# Substitutions in a nanobody against cryptochrome DASH

The target was the photolyase/cryptochrome alpha/beta domain of cryptochrome DASH from Vibrio parahaemolyticus serotype O3:K6.

Target sequence: KIGLYWFTFDLRLHDNSLLVDASSFLDELVCLYCRPSVTPFLHHFAQEVTLGRARQKFIDASLCELNDALGQLGQRLWTLDLPPYQALKYAIQYLSVTHLYSDAMAGSDEQSILHKLQDEYPHLVIVQHSVRSL

Starting nanobody, numbered sequentially: EVQLLESGGGLVQPGGSLRLSCAASGFDFKFYMMSWVRQAPGKGPEWVSGIFGFFDETYYARSVKGRFTISRDNSKNTLYLQMNSLRAEDTAVYYCARGGPLLTIFGDEPYLDYRGQGTLVTVSS

Predicted starting complex, target first:
């Protein structure tokens, strides 16, 4: 069983119980952040006059903190420089993902992405955990 | 074993056309960016074109845009470069290259790995 944990708007680990449970249940877990870059990674290969700053630009302090927190749990942050829907499709197929974890809020654009993915991958198990609902 | 084998080079007159092929093996072809890189005599390598076949997205250097078309056939594990309106300055050894996977560890840089032996294209009267 291979899990993909999709980090969305809130880049902080408010509650790590979902990650700990997933890590115990799954054979592998990939923690993913999707960066819809204004300068795609392909700029290195195209050698266009577009700033290498896109790779370095604005690595958010939150991403660094998230990666550090994940590291304390034995995980690492992975990235895809693609819009979320495209990134998730790529990751699901490339990694043969069986379980997709998300804490996306109800009614969000992220929820519509999850519905599309469920339709396309009927056997995909989508696990949502409302760690911030009251 | 990752292997890339270029073919289709030759001598062609200015304004002519030529189609290069690259046979790929040893990896799951559709998940990787593929590129053409060329090296003219006495010059450093120049990236020519790239394709990410998972979404059918294509990219070109300004020097070849509008004249060259990159494509791939995932069922045959083959990358192509259709070169039209060839010019003397297109004379080079053309190499097929594979990019690393798009999924990367936070903080890593993208790269090209694995390059074939190349195929010579000569554009001359």
């Amino acid at each position: 069983k291979i899990g993909l944990y999709w980090f969305t708007f809130d880049l902080r680990l408010h509650d790590n119980s979902l990650l700990v449970d997933a890590s115990s249940f799954l054979d592998e877990l990939v923690c993913l952040y999707c960066r819809p870059s204004v300068t795609p990674f392909l700029h290195h290969f195209a050698q266009e006059v577009t700033l290498g700053r896109a790779r370095q630009k604005f690595i958010d302090a939150s991403l660094c903190e998230l990666n550090d927190a994940l590291g304390q749990l034995g995980q690492r942050l992975w990235t895809l420089d693609l819009p979320p829907y495209q990134a998730l499709k790529y990751a699901i197929q490339y990694l043969s993902v069986t379980h997709l974890y998300s804490d996306a809020m109800a009614g969000s654009d992220e929820q519509s992405i999850l519905h599309k993915l469920q339709d396309e991958y009927p056997h995909l198990v989508i696990v949502q955990h409302s760690v911030r609902s009251l | 074993e990752v292997q890339l084998l270029e073919s289709g080079g030759g001598l062609v007159q200015p304004g002519g056309s030529l189609r290069l092929s690259c046979a790929a093996s040893g990896f799951d072809f559709k998940f990787y960016m593929m590129s053409w890189v060329r090296q003219a005599p006495g010059k450093g390598p120049e990236w020519v074109s790239g394709i990410f076949g998972f979404f059918d997205e294509t990219y070109y250097a300004r020097s070849v845009k509008g004249r060259f078309t990159i494509s791939r056939d995932n069922s045959k594990n083959t990358l192509y470069l259709q070169m039209n309106s060839l010019r003397a300055e297109d004379t080079a050894v053309y190499y097929c290259a594979r990019g690393g996977p798009l999924l990367t560890i936070f903080g890593d840089e993208p790269y090209l790995d694995y390059r074939g032996q190349g195929t010579l294209v000569t554009v001359s009267s």

All structures and binding effects here were computed, and none were measured.

## K to L at position 30, T to Y at position 104

The binder's K30 grazed target Q93, while T104, in CDR3, hydrogen-bonded to target T79. I'd call this pair a predicted loser for binding.

L30 had no steady partner, whereas Y104 kept the bonds and added target H44 and D81. These contacts did not explain the decline.

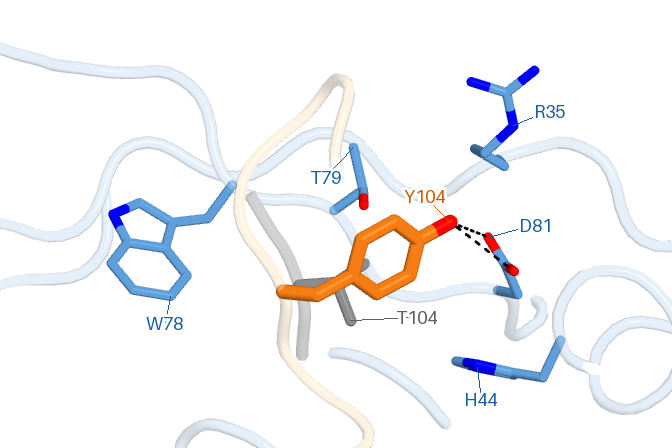
T to Y at position 104, with the old side chain gray, the new one orange, and target residues including H44, T79 and D81 blue. In every panel, a dashed line is a polar contact in that particular model; only those that persist from model to model count as bonds in the text.

## D to N at position 28, M to H at position 33, T to G at position 104

The binder's D28 had no steady contact, M33 rested against target F41, and T104 bonded to target T79. If tested, this variant would be expected to come out far behind the parent sequence.

It could not be placed reliably on the target. Glycine may have loosened CDR3, but no substitution was isolated.

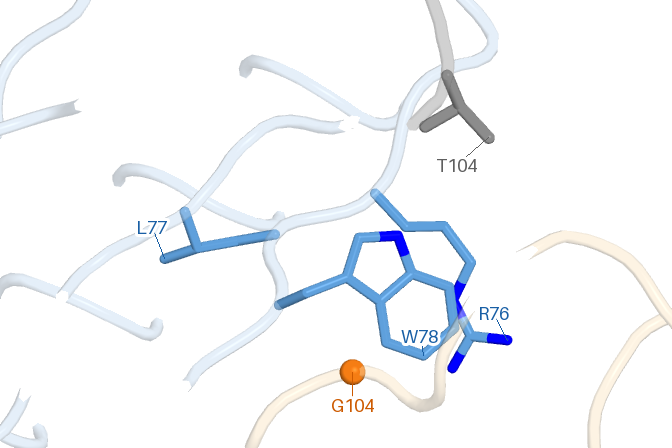
T to G at position 104 near target R76, L77 and W78, with the old binder overlaid on the new pose.

## T to K at position 104

This time only T104, the partner of target T79, changed. The substitution was predicted to improve binding, and the variant became the parent sequence.

K104 preserved the backbone pairing and formed a salt bridge with target D81, the likely source of the gain.

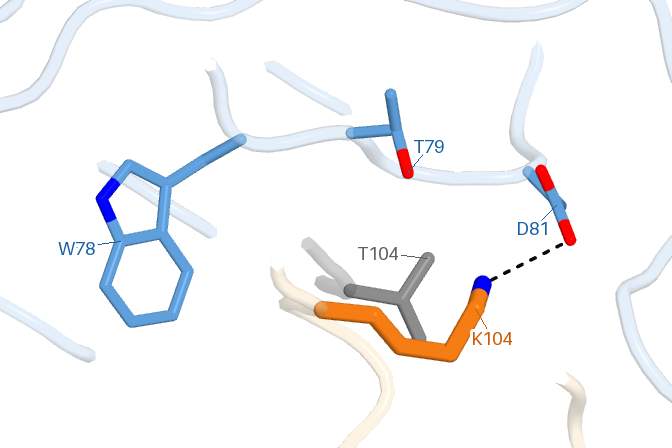
T to K at position 104 beside target W78, T79 and D81.

## M to S at position 33, K to D at position 104, F to G at position 106

The binder's M33 touched target F41, K104 paired with target D81, and F106 nestled among target L63, C64, N67, L77 and T79. Together, the substitutions sharply lowered predicted affinity.

No dependable pose emerged. Plausibly, aspartate repelled target D81 while the other changes stripped away hydrophobic packing.

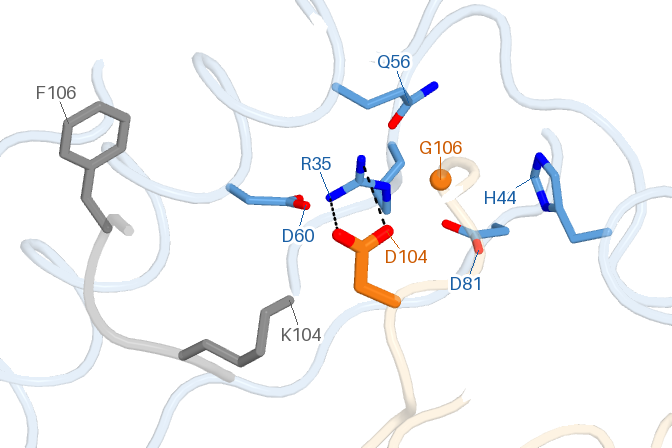
F to G at position 106 and K to D at position 104 near target R35, D60 and D81, with the old binder overlaid on the new pose.

## Y to V at position 59

Y59, in CDR2, leaned on target L42. The modelled interaction suffered with valine there.

V59 touched both L42 and H43 on the target, so the contacts offered no clear explanation.

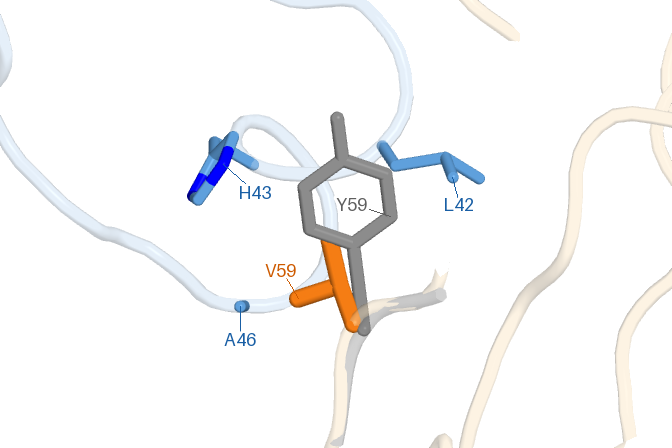
Y to V at position 59 near target L42, H43 and A46, with the old binder overlaid on the new pose.

## M to V at position 33, F to H at position 106

The binder's M33 met target F41, and F106 occupied the patch around target L63 and L77. The variant slightly outperformed the parent sequence in the predictions and replaced it.

V33 reached target L42 as well as F41. H106 retained the backbone bond to target L77 but packed less widely. Compact, hydrophobic valine may have suited its nonpolar neighbors, though the credit could not be divided.

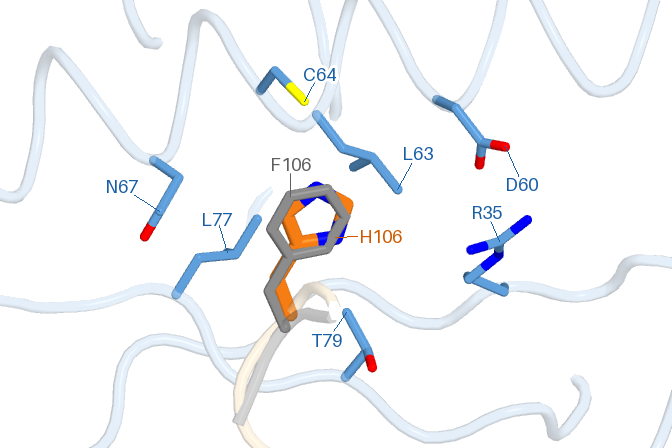
F to H at position 106 among target L63, C64, N67 and L77.

## F to A at position 31, F to T at position 54, Y to M at position 111

The binder's F31 and F54 covered the target helix around Y90 and Q93, while Y111 brushed target F41 and F45. I'd call this trio a heavy loser for predicted binding.

The pose shifted, A31 only skimmed the helix, and T54 and M111 found no lasting partners. Losing so much aromatic surface was the likely cause.

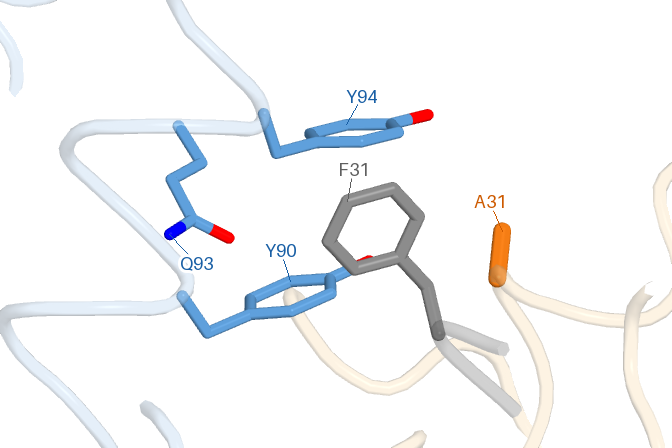
F to A at position 31 beside target Y90, Q93 and Y94.

## K to G at position 104, P to Y at position 110

The binder's K104 bonded to target T79 and D81, and P110 lay against target F41, H44 and F45. In a test, this variant would be expected to trail the parent sequence by a wide margin.

Its placement was uncertain. Removing lysine's charge and proline's rigidity may have unsettled CDR3.

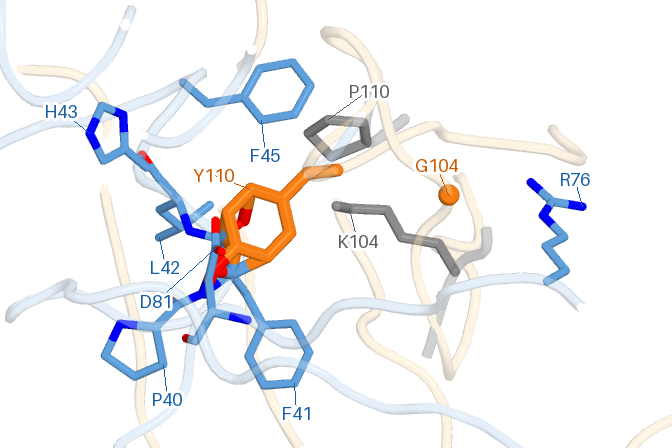
P to Y at position 110 and K to G at position 104, with target F41, F45 and D81.

## K to Y at position 30, L to P at position 102, P to Y at position 110

The binder's K30 grazed target Q93, L102 touched target F41 and Y90, and P110 met target F41, H44 and F45. The combination was predicted to improve binding slightly and was carried forward.

Y30 and P102 kept the old contacts, as did Y110, which also hydrogen-bonded to the backbone of target D81. That bond or a stiffer loop may have helped. With Y110 tolerated here, glycine became the likelier culprit in the previous variant.

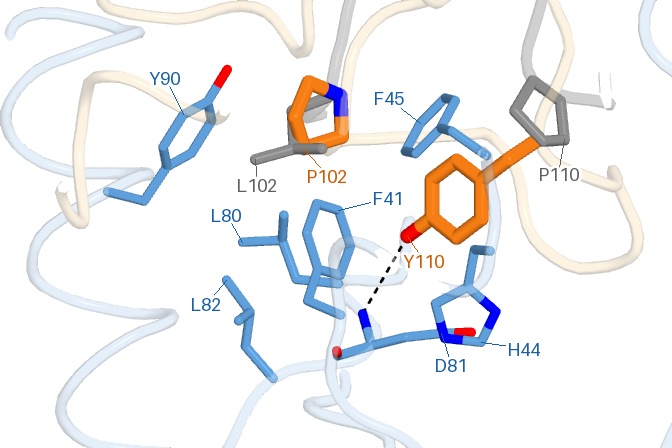
P to Y at position 110 and L to P at position 102, with target F41, H44, D81 and Y90.

## Y to F at position 32, I to P at position 105

The binder's Y32 hydrogen-bonded to target Y94, and I105 lay across target R76 and W78. These substitutions left predicted affinity about unchanged, and the parent sequence stayed.

F32 still touched target Y94, and P105 target W78, suggesting that the lost hydroxyl bond was dispensable.

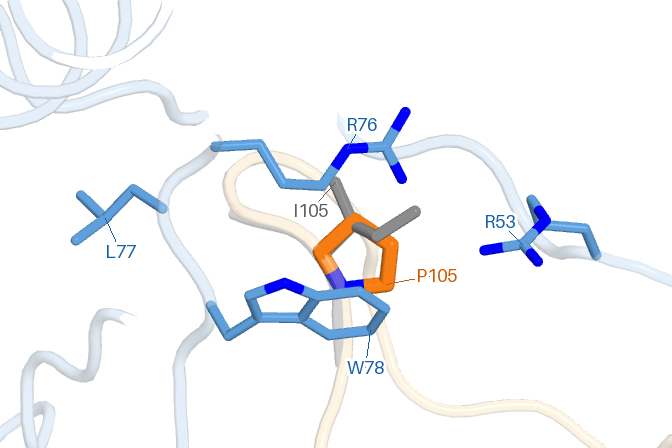
I to P at position 105 beside target R76, L77 and W78.

## D to E at position 108

The binder's D108 touched target A54. The modelled interaction was essentially unaffected, and the substitution was not kept.

The pose moved and E108 had no steady partner, so the old contact probably mattered little.

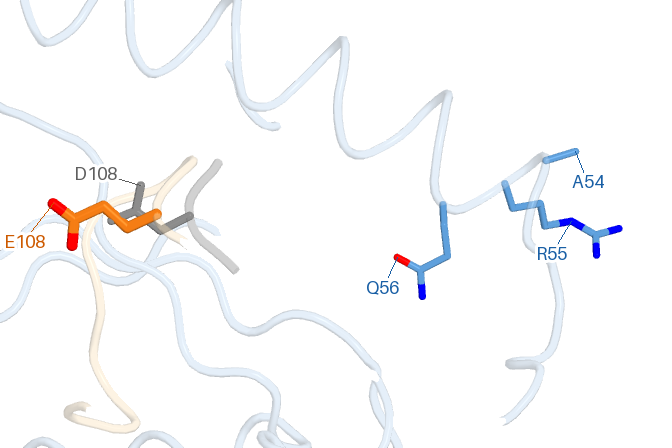
D to E at position 108 near target A54, R55 and Q56.

## V to I at position 33, H to F at position 106

The binder's V33 contacted target F41, L42 and F45, and H106 met target I59, L63, N67 and L77. The variant was predicted to perform much like the parent sequence, which was retained.

In a shifted pose, I33 reached only target F41, while F106 traded target I59 for C64 and T79. A loss and a gain may have cancelled.

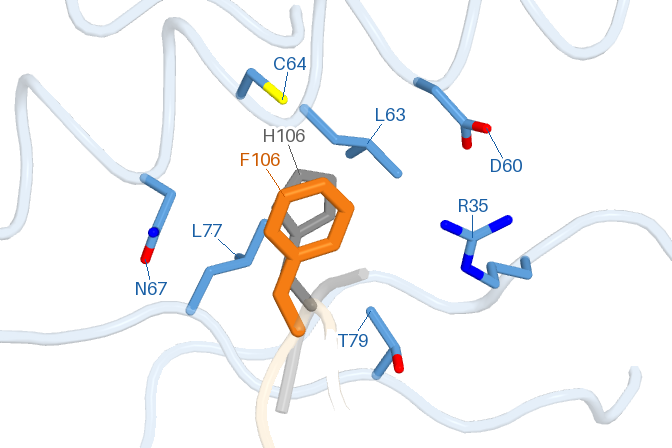
H to F at position 106 among target L63, C64, L77 and T79.

## I to F at position 105, Y to N at position 110

The binder's I105 touched target R76 and W78, while Y110 spanned target F41, H44, F45 and D81. I'd call this pair a loser for predicted binding.

The pose changed, though F105 kept the same partners. N110 hydrogen-bonded to target H44 and D81 but lost both phenylalanines, hinting that polar bonds could not replace ring packing.

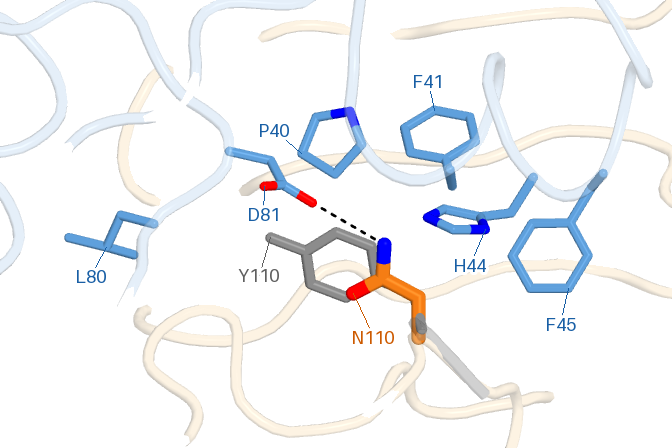
Y to N at position 110 near target F41, H44, F45 and D81.

## V to I at position 33

Here only V33, which touched target F41, L42 and F45, changed. If tested, this variant would be expected to fall behind the parent sequence.

I33 again met only target F41 in a shifted pose, perhaps because its extra carbon fitted poorly. This suggested that F106 had compensated for it earlier.

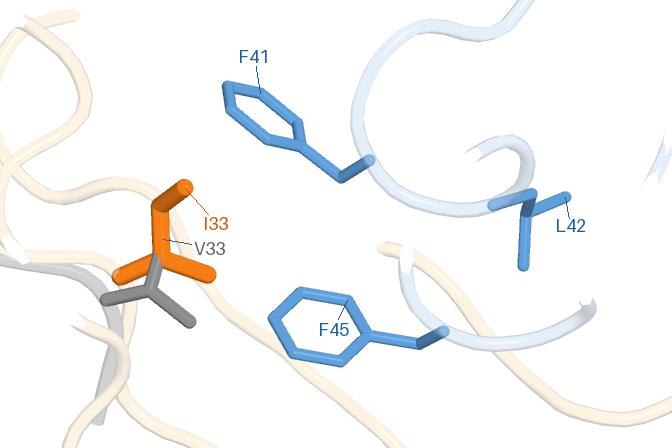
V to I at position 33 beside target F41, L42 and F45.

## V to I at position 33, I to P at position 105, H to F at position 106

The binder's V33 sat against target F41, L42 and F45, I105 against target R76 and W78, and H106 beside target L63 and L77. These substitutions made little difference to predicted binding and were not adopted.

The pose shifted and I33 lost target F45. P105 kept both partners, and F106 added target C64 and T79, again consistent with compensation.

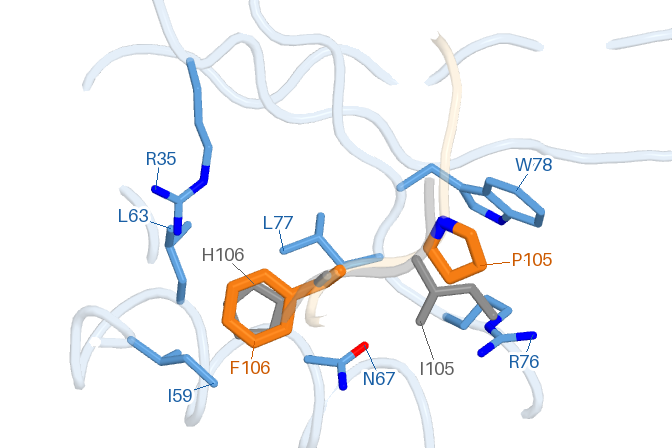
H to F at position 106 and I to P at position 105, with target L63, R76, L77 and W78.

## The final design and what this target wants

The best design carried Y30, V33, P102, K104, H106 and Y110, and was predicted to bind far better than the start.

Final sequence: EVQLLESGGGLVQPGGSLRLSCAASGFDFYFYVMSWVRQAPGKGPEWVSGIFGFFDETYYARSVKGRFTISRDNSKNTLYLQMNSLRAEDTAVYYCARGGPPLKIHGDEYYLDYRGQGTLVTVSS

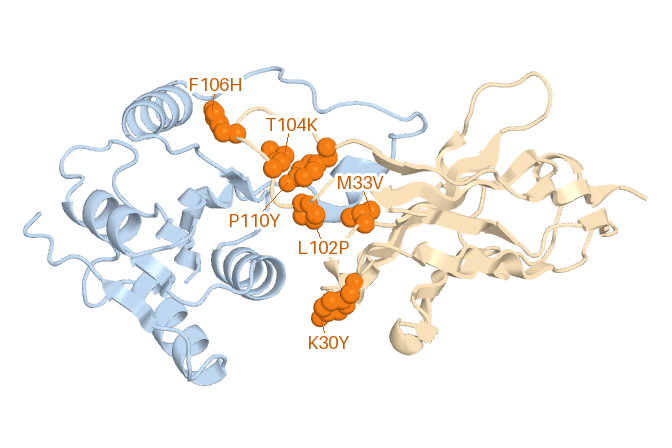
The final complex, with the target pale blue, the binder pale orange and the changed side chains as orange spheres.

The predictions favored a CDR3 whose backbone paired with target L77 and T79, with lysine at position 104 reaching target D81. Binder position 106 accepted histidine or phenylalanine, and position 105 tolerated proline. The target's F41 and F45 patch suited valine at position 33 and a ring at position 110, while its Y90 helix appeared to prefer aromatics at positions 31 and 54.

The predictions argued against valine at binder position 59 and isoleucine alone at 33. With less certainty, because these came in combinations, they also disfavored glycine, aspartate or tyrosine at 104, and small residues at 31, 54 and 106.